The target is a eukaryotic molybdopterin synthase sulfur carrier subunit.

Target sequence: MQIKVLYFAKSREVAGVNEQTFELGDGAHTEDLLAQIIAAHPALDSVMKTCVFALNQEYVRPQDKEALKDGDEVAIIPPLSGG

Starting binder sequence: DLSEAEKLAEKYVRKAGRKAARILEKIYKRISSPEKREKAVKLVEKMLRDFKRTLERMIEEHPGASLEELRRDMEYISRVFLKRVARELEEIAQ

Folding the sequences together gives this model.
């Protein structure tokens, strides 16, 4: 499946691109995508510890992992809550 | 005097605040419990404060960002914020 990743704020600066498409196996979840993002951009490892995902513009709760579908859009954004 | 980036953030906070207030008003009418109504108001106030802080931090941590980059970021993050406000309030109203 193809997943489009959008980088915002700090993650955009570190990745050096606005967006990137990743190929993942069927049945992949947001945690599988995170591993691929870090593999492509090792400098994002520390940044991703404070960022969150928005799956098709919907916030992904820290305790949830979400199943991905072909053509999904995942945004890397700063946290929207302090805890 | 606020920078152009700070003025932009204030614009998005005000706009998000008005939209969040409309969402709250719509759902508030469906809540019969005074306790849940108070919880809903306090939640929106907290989420808006956190949203404001997020935008302020973006400016502070990325002083070289162009206004167009900031506008793109703030626009997208505002949409995510408002969808989350709606979801959290629906959970209270259940």
């Amino acid at each position: 499946m193809q997943i489009k990743v959008l980088y915002f704020a700090k993650s955009r600066e570190v990745a050096g691109v606005n967006e990137q498409t990743f190929e993942l196996g069927d049945g992949a979840h947001t945690e599988d995508l995170l591993a691929q993002i870090i593999a492509a951009h090792p400098a994002l490892d520390s940044v991703m510890k404070t960022c969150v995902f928005a799956l098709n513009q919907e916030y992904v709760r820290p305790q949830d992992k979400e199943a991905l579908k072909d053509g999904d859009e995942v945004a890397i954004i700063p946290p929207l809550s302090g805890g | 005097d606020l920078s152009e980036a700070e003025k932009l953030a204030e614009k998005y906070v005000r706009k998000a605040g008005r939209k969040a207030a409309r969402i709250l008003e719509k759902i508030y009418k469906r809540i019969s419990s005074p306790e849940k109504r108070e919880k809903a108001v306090k939640l929106v106030e907290k989420m808006l404060r956190d949203f404001k802080r997020t935008l302020e931090r973006m400016i502070e941590e990325h002083p070289g960002a162009s206004l167009e980059e900031l506008r793109r970021d703030m626009e997208y993050i505002s949409r995510v914020f408002l969808k989350r406000v709606a979801r959290e309030l629906e959970e209270i109203a259940q």

Every structure and binding outcome here is computed, not measured.

Q: In the starting binder, Tyr76 lies against target Leu6, Phe8, Gln57 and Ala75 and hydrogen-bonds to target Glu73. Val80 touches target Ala54, Gln57, Tyr59, Ile77 and Leu80, and Glu91 pairs with target Arg61. Suppose we change tyrosine 76 to phenylalanine, valine 80 to leucine and glutamate 91 to arginine. What happens to binding?

A: It probably weakens sharply, and no reliable complex emerges. The missing hydroxyl, added bulk or reversed charge could each contribute. The starting binder remains the incumbent, the best design so far.

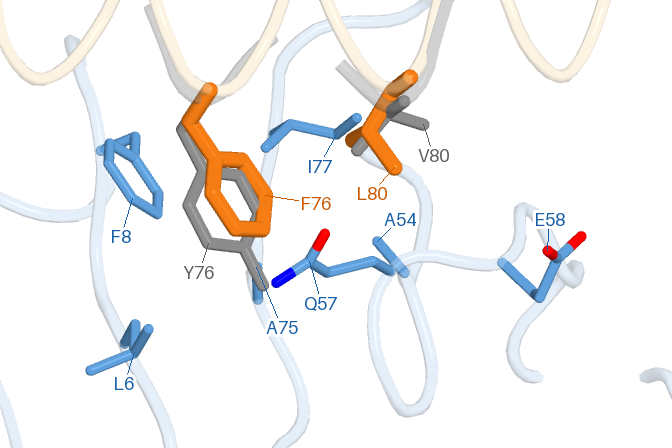
Tyrosine 76 to phenylalanine and valine 80 to leucine near target Phe8 and Gln57, with old side chains gray, new ones orange and target residues blue. In every panel, a dashed line is a polar contact in that particular model; the description keeps to bonds found in a majority of the models.

Q: Binder Thr54 touches target Pro78 and hydrogen-bonds to the backbone of target Pro79. Arg84 rests on target Tyr59, which Arg87 grazes. How does changing threonine 54 to isoleucine, arginine 84 to valine and arginine 87 to glutamine affect affinity?

A: Predicted affinity falls steeply, and the binder's placement becomes uncertain. Isoleucine lacks threonine's hydrogen-bonding hydroxyl, and valine may be too short to reach the target's tyrosine.

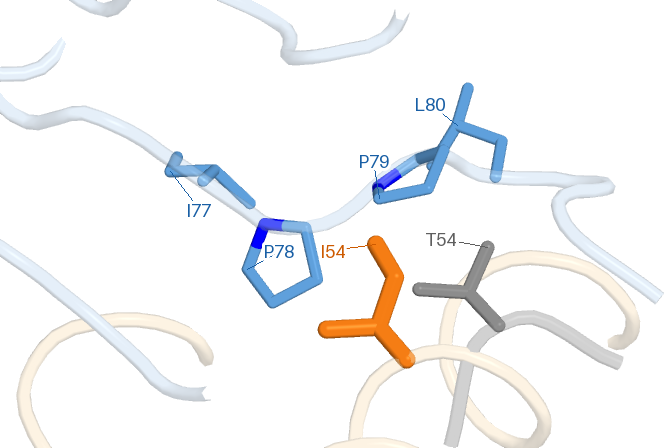
Threonine 54 to isoleucine, beside target Pro78 and Pro79.

Q: Binder Thr54 meets the target's proline pair, and Val80 the patch around target Ala54. Is changing threonine 54 to isoleucine and valine 80 to asparagine good or bad news?

A: Bad news: predicted binding suffers greatly, with no dependable pose. Removing a hydrogen-bonding group while putting a polar amide on a largely nonpolar patch may mismatch both sites.

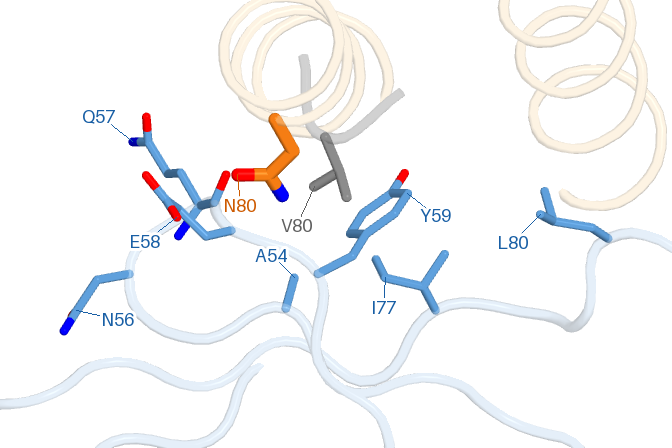
Valine 80 to asparagine, among target Ala54, Tyr59 and Ile77.

Q: Binder Lys83 leans on target Gln57, while Arg87 skims target Glu58, Tyr59 and Arg61. What effect does changing lysine 83 to phenylalanine and arginine 87 to glutamate have on recognition?

A: Recognition is predicted to suffer badly. Phe83 meets target Glu58, and Glu87 finds no lasting partner. Stripping positive charge from beside that acidic target residue is a plausible cost.

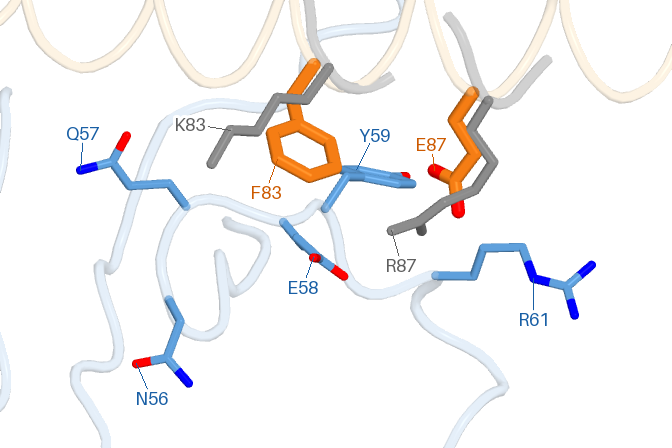
Lysine 83 to phenylalanine and arginine 87 to glutamate, near target Gln57, Glu58 and Arg61.

Q: Binder Tyr76 covers the strand surface around target Leu6 and Phe8, and Arg84 touches target Tyr59. Suppose we change tyrosine 76 to leucine and arginine 84 to threonine. What happens?

A: Binding is expected to weaken severely. The binder cannot be placed with confidence, perhaps because the smaller side chains leave these surfaces poorly covered.

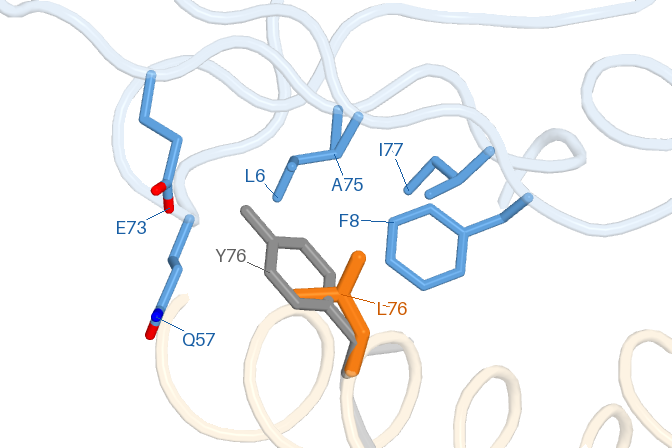
Tyrosine 76 to leucine, facing target Leu6, Phe8 and Glu73.

Q: Binder Arg53 has no stable target contact, while Arg72 lies on target Phe8 near target Arg12. How does changing arginine 53 to lysine and arginine 72 to tyrosine affect affinity?

A: It raises predicted affinity, and this design becomes the incumbent, carrying both changes forward. Lys53 stays off the interface, and Tyr72 keeps the contact with target Phe8. A neutral ring plausibly preserves packing while easing repulsion from target Arg12, though neither change is tested alone.

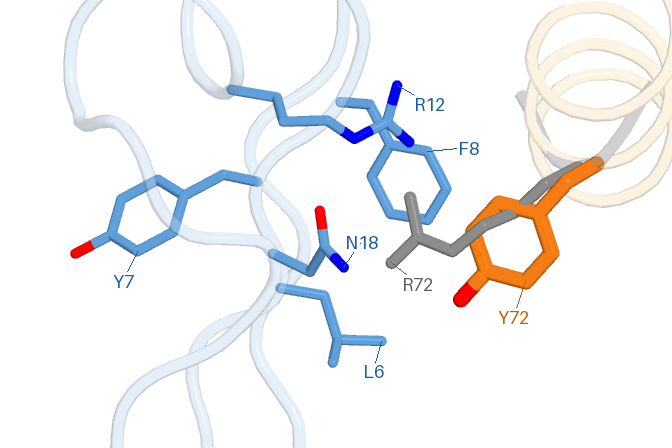
Arginine 72 to tyrosine, beside target Phe8 and Arg12.

Q: Binder Met58 and His62 touch target Ala9, while Glu61 brushes target Glu13 and Arg79 brushes target Gln57. Is changing methionine 58 to glycine, glutamate 61 to lysine, histidine 62 to phenylalanine and arginine 79 to serine good or bad news?

A: Bad news: modelled binding drops heavily. Phe62 reaches target Ala9 and Glu13, and binder Lys83 gains a hydrogen bond to target Gln57, but Gly58 and Lys61 make no sustained contact. Glycine may both remove packing and loosen the binder's second helix.

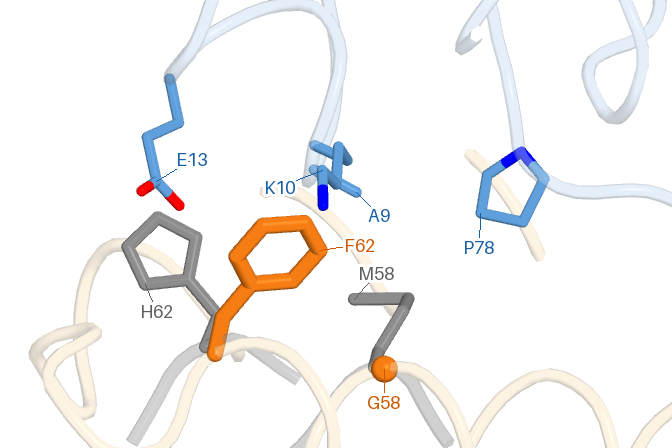
Histidine 62 to phenylalanine and methionine 58 to glycine, near target Ala9 and Glu13.

Q: Binder Met58 rests on target Ala9, and Tyr72 on target Phe8. How does recognition respond to changing methionine 58 to glutamate and tyrosine 72 to methionine?

A: Predicted recognition is much poorer. Glu58 still touches target Ala9, but Met72 disengages and binder Asp73 loses its hydrogen bond to that alanine's backbone. A charge at a nonpolar contact and the lost ring could both matter.

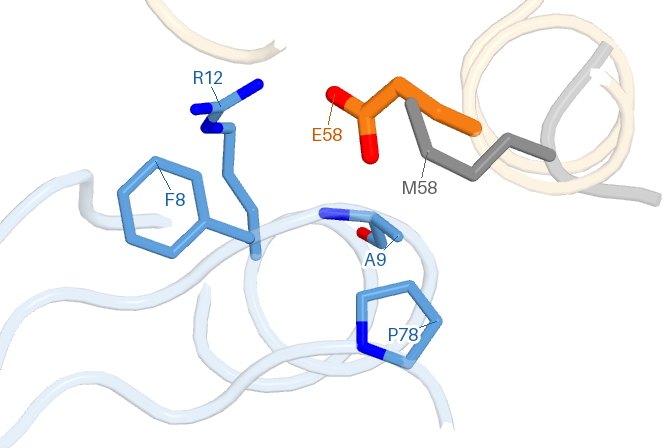
Methionine 58 to glutamate, near target Ala9 and Pro78.

Q: Binder His62 touches target Ala9, Arg79 grazes target Gln57, and Tyr76 and Val80 cover the target's strands. Suppose we change histidine 62 to lysine, tyrosine 76 to valine, arginine 79 to histidine and valine 80 to glutamine. What happens?

A: Binding probably weakens drastically, and no trustworthy arrangement is found. Shrinking position 76 while making position 80 polar may undo the central packing.

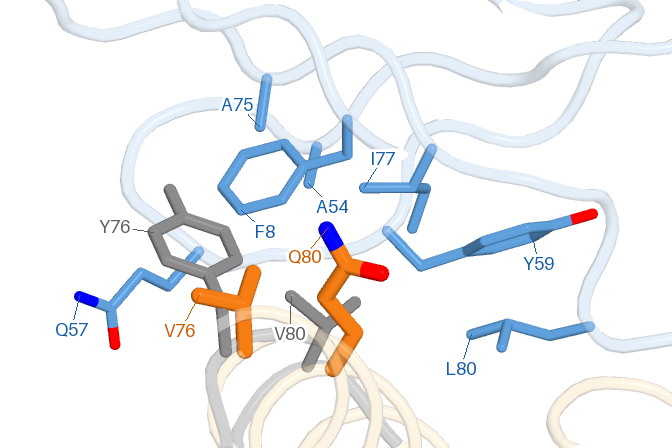
Tyrosine 76 to valine and valine 80 to glutamine, laid onto the earlier design's pose near target Phe8 and Tyr59.

Q: Binder Glu69 forms a salt bridge with target Arg12, and Tyr72 touches target Phe8. Binder Ile77 meets target Ile77 and Pro78, while Phe81 skims target Leu80. How does changing glutamate 69 to proline, tyrosine 72 to phenylalanine, isoleucine 77 to methionine and phenylalanine 81 to methionine affect affinity?

A: It lowers computed affinity. Phe72 retains its contact and Met77 also reaches target Leu80, but the salt bridge goes. Proline might disturb the third helix, or flexible methionines might fit less firmly.

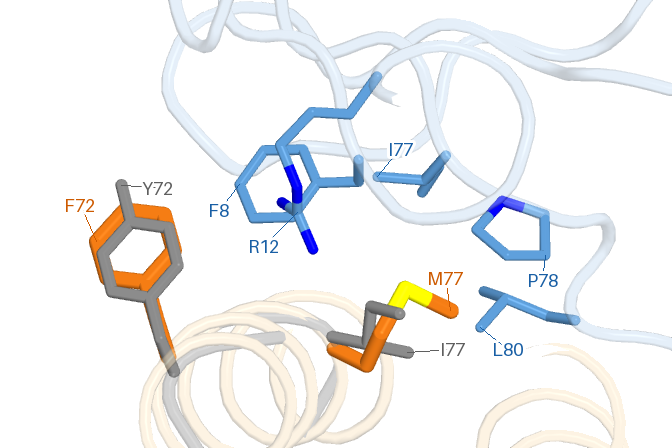
Isoleucine 77 to methionine and tyrosine 72 to phenylalanine, with target Phe8, Pro78 and Leu80.

Q: Binder Val41 is off the interface, Tyr72 touches target Phe8, and Tyr76 hydrogen-bonds to target Glu73. Is changing valine 41 to lysine, tyrosine 72 to arginine and tyrosine 76 to phenylalanine good or bad news?

A: Bad news: predicted binding suffers. Arg72 holds no steady contact. Phe76 stays on the strands and gains target Ile77, but loses target Leu6 and the hydrogen bond. Losing either tyrosine could contribute, as could an effect of Lys41 on the fold.

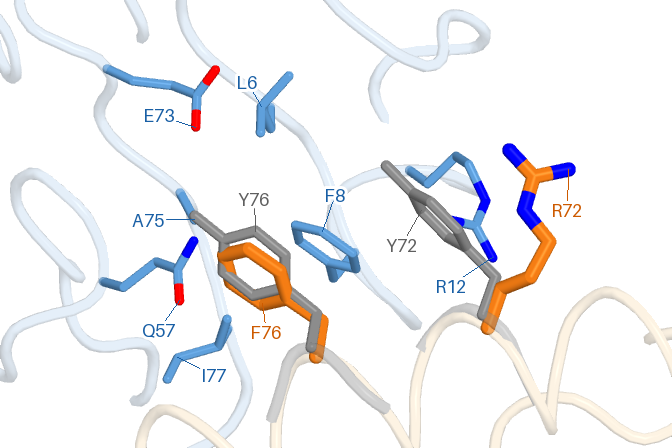
Tyrosine 76 to phenylalanine and tyrosine 72 to arginine, near target Phe8, Arg12 and Glu73.

Q: Binder Glu45 has no lasting target partner, while Met58 and the loop residue His62 touch target Ala9. What does changing glutamate 45 to lysine, methionine 58 to valine and histidine 62 to threonine do to recognition?

A: Predicted recognition improves, and all three changes pass into the new incumbent. Val58 and Thr62 still touch target Ala9. Binder Arg57 now hydrogen-bonds to target Thr50 and meets target Pro79, and Glu61 reaches target Lys10, although Glu69 loses its salt bridge. The compact side chains may let the second helix settle more snugly, but no change is isolated.

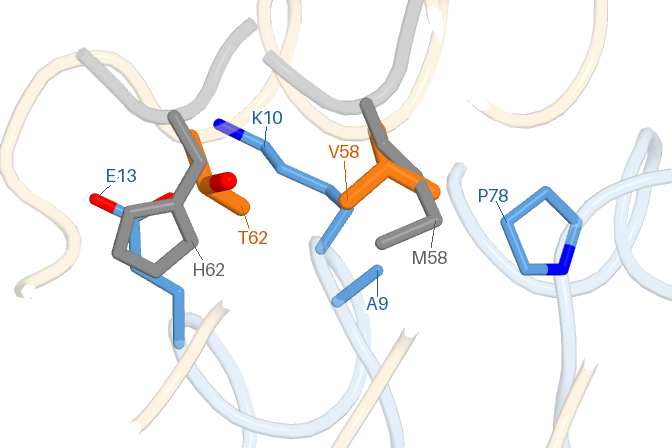
Histidine 62 to threonine and methionine 58 to valine, beside target Ala9 and Lys10.

Q: Binder Lys83 touches target Gln57, which Arg79 grazes, and Val80 and Arg84 both meet target Tyr59. Suppose we change arginine 79 to histidine, valine 80 to tyrosine, lysine 83 to histidine and arginine 84 to tryptophan. What happens?

A: Binding is expected to weaken greatly. Tyr80 extends to target Val52 and Trp84 lies on target Tyr59, yet binder Arg57 and Glu61 lose their new contacts. The large rings may tilt the second helix away.

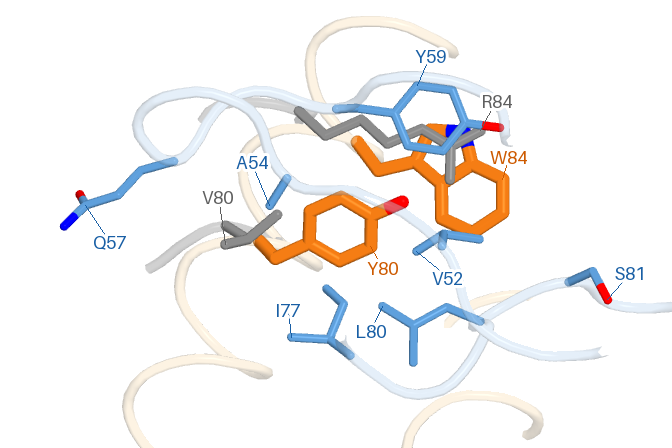
Valine 80 to tyrosine and arginine 84 to tryptophan, near target Val52 and Tyr59.

Q: Binder Glu60 is off the interface, and binder Ile77 touches target Ile77 and Pro78. Lys83 meets target Gln57, and Arg84 target Tyr59. How does changing glutamate 60 to alanine, isoleucine 77 to leucine, lysine 83 to arginine and arginine 84 to leucine affect affinity?

A: It raises predicted affinity, giving a new incumbent with all four changes. Both leucines keep their predecessors' partners, and Arg83 adds a salt bridge to target Glu58. Binder Arg57 gains a hydrogen bond to the backbone of target Thr50, while Val80 trades target Ile77 for target Leu80. Charge pairing and nonpolar fit may share the credit.

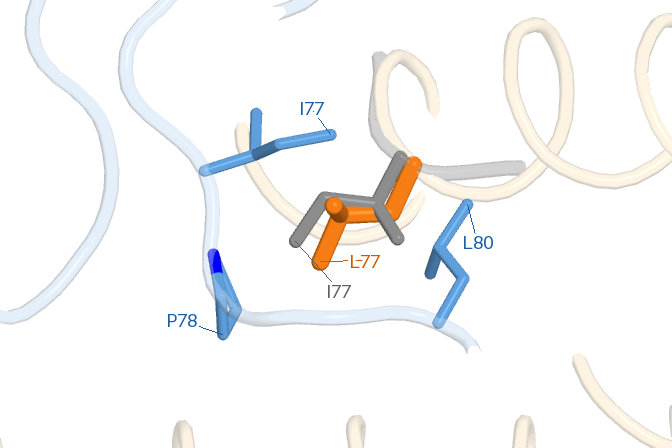
Isoleucine 77 to leucine, against target Ile77, Pro78 and Leu80.

Q: Binder Asp73 bonds to the backbone of target Ala9 and pairs with target Arg12, which Glu69 brushes. Tyr76 covers the target's strands. Is changing glutamate 69 to arginine, aspartate 73 to histidine and tyrosine 76 to phenylalanine good or bad news?

A: Bad news: predicted binding falls sharply, leaving no credible pose. Phenylalanine at 76 allows a pose in an earlier design, so removing the acids near target Arg12 is a suspect, though unproven.

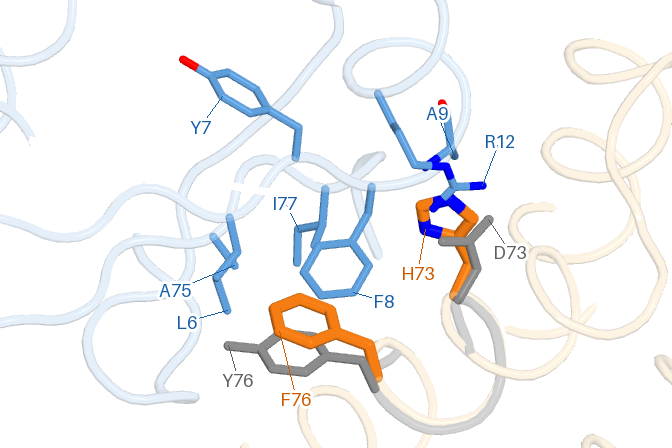
Tyrosine 76 to phenylalanine and aspartate 73 to histidine, laid onto the earlier design's pose near target Phe8, Ala9 and Arg12.

Q: Binder Tyr72 touches target Phe8, and Arg87 now hydrogen-bonds to the backbone of target Tyr59. How does recognition respond to changing tyrosine 72 to tryptophan and arginine 87 to tyrosine?

A: Modelled recognition suffers. Trp72 stays on target Phe8, but Tyr87 only skims target Arg61, and binder Arg83 loses its packing against target Glu58. The missing backbone bond may outweigh anything the larger ring offers.

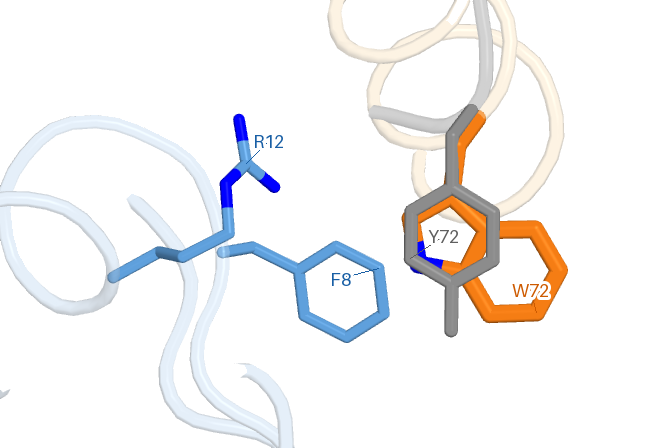
Tyrosine 72 to tryptophan, beside target Phe8 and Arg12.

Q: Binder Arg57 bonds to target Thr50, Tyr76 and Leu77 both touch target Ile77, and Leu84 meets target Tyr59. Suppose we change arginine 57 to glutamate, tyrosine 76 to histidine, leucine 77 to lysine and leucine 84 to glutamine. What happens?

A: Predicted binding becomes far weaker, with no convincing complex. Burying polar or charged groups on this nonpolar surface is probably costly, and glutamate cannot donate arginine's hydrogen bonds.

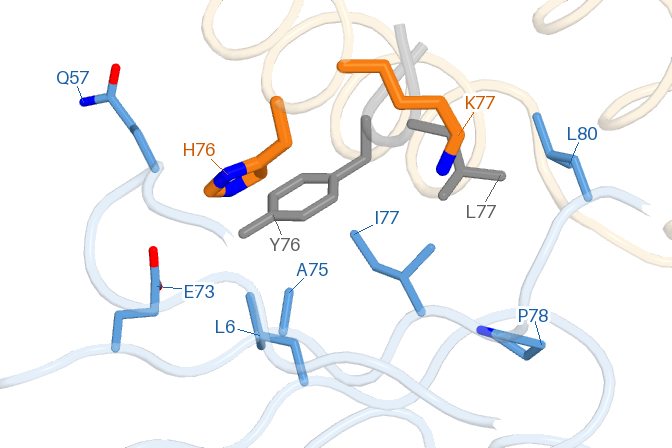
Tyrosine 76 to histidine and leucine 77 to lysine, near target Leu6, Ile77 and Pro78.

Q: Binder Thr54 holds the target loop from Pro78 to Leu80, and Val80 touches target Ala54, Gln57, Tyr59 and Leu80. How does changing threonine 54 to tryptophan and valine 80 to asparagine affect affinity?

A: It greatly lowers computed affinity. Trp54 spreads along the loop and bonds to its backbone, but Asn80 keeps only target Tyr59, now with a hydrogen bond. Binder Arg57 releases target Thr50, and Asp50 loses its bond to target Gly82. Added bulk may displace the second helix while asparagine sacrifices nonpolar packing.

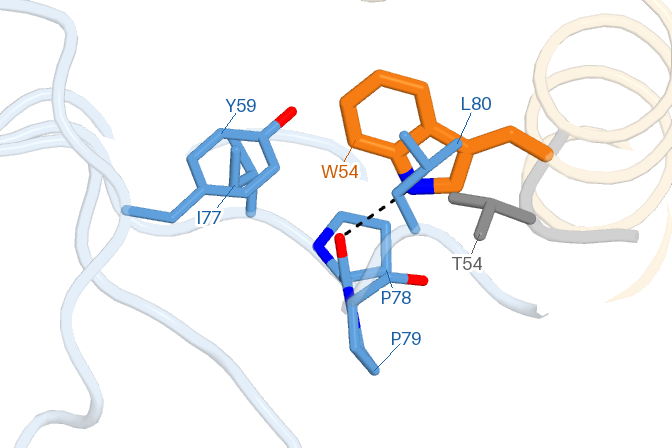
Threonine 54 to tryptophan, along target Pro78, Pro79 and Leu80.

Q: Binder Lys26 and Arg37 lack stable target contacts, and Glu69 grazes target Arg12. Is changing lysine 26 to glutamate, arginine 37 to lysine and glutamate 69 to isoleucine good or bad news?

A: Neutral news: predicted binding is about the same, and the incumbent stays. Ile69 likewise just brushes target Arg12, while binder Thr62 picks up target Glu13 and Asp73 target Phe8. The changed positions probably contribute little to this interface.

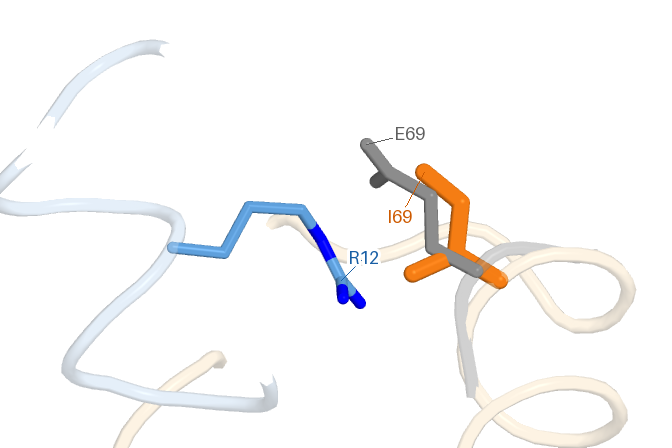
Glutamate 69 to isoleucine, near target Arg12.

The best design, predicted to bind far better than the start, combines binder Lys45, Lys53, Val58, Ala60, Thr62, Tyr72, Leu77, Arg83 and Leu84.

Final binder sequence: DLSEAEKLAEKYVRKAGRKAARILEKIYKRISSPEKREKAVKLVKKMLRDFKKTLERVIAETPGASLEELRYDMEYLSRVFLRLVARELEEIAQ

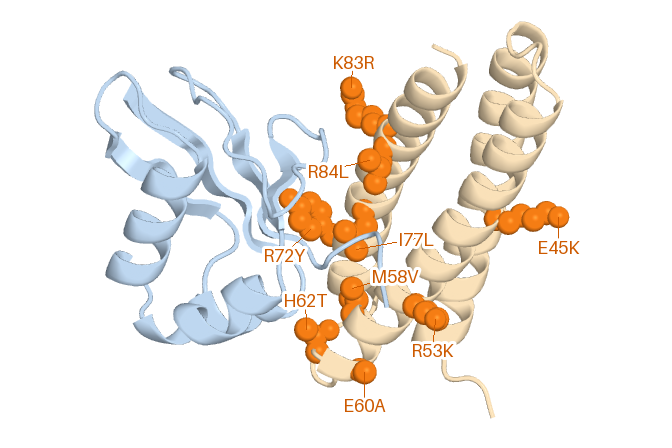
The final complex, with the target pale blue, the binder pale orange and side chains that differ from the start as orange spheres.

The predictions favor a third helix that lays a largely nonpolar face on the target: Tyr72 on target Phe8, Tyr76 across the strands, Leu77 on target Ile77 and Pro78, a small Val80 by target Ala54, and Leu84 on target Tyr59. Polar partners flank that face, with Asp73 serving target Arg12 and the Ala9 backbone, Arg83 pairing with target Glu58, and Arg87 reaching the backbone of target Tyr59.

On the second helix and following loop, they favor compact Val58 and Thr62 by target Ala9, and hydrogen bonds from Asp50, Thr54 and Arg57 to target Gly82, Pro79 and Thr50, respectively.

Because the changes come in groups, each preference is an inference. The predictions argue against replacing binder Thr54, Asp73 or Tyr76, putting larger or polar residues at 80, placing glycine or glutamate at 58, and removing positive charge at 83 and 87. Extra contacts from big rings bring no predicted gain in designs that lose established contacts elsewhere.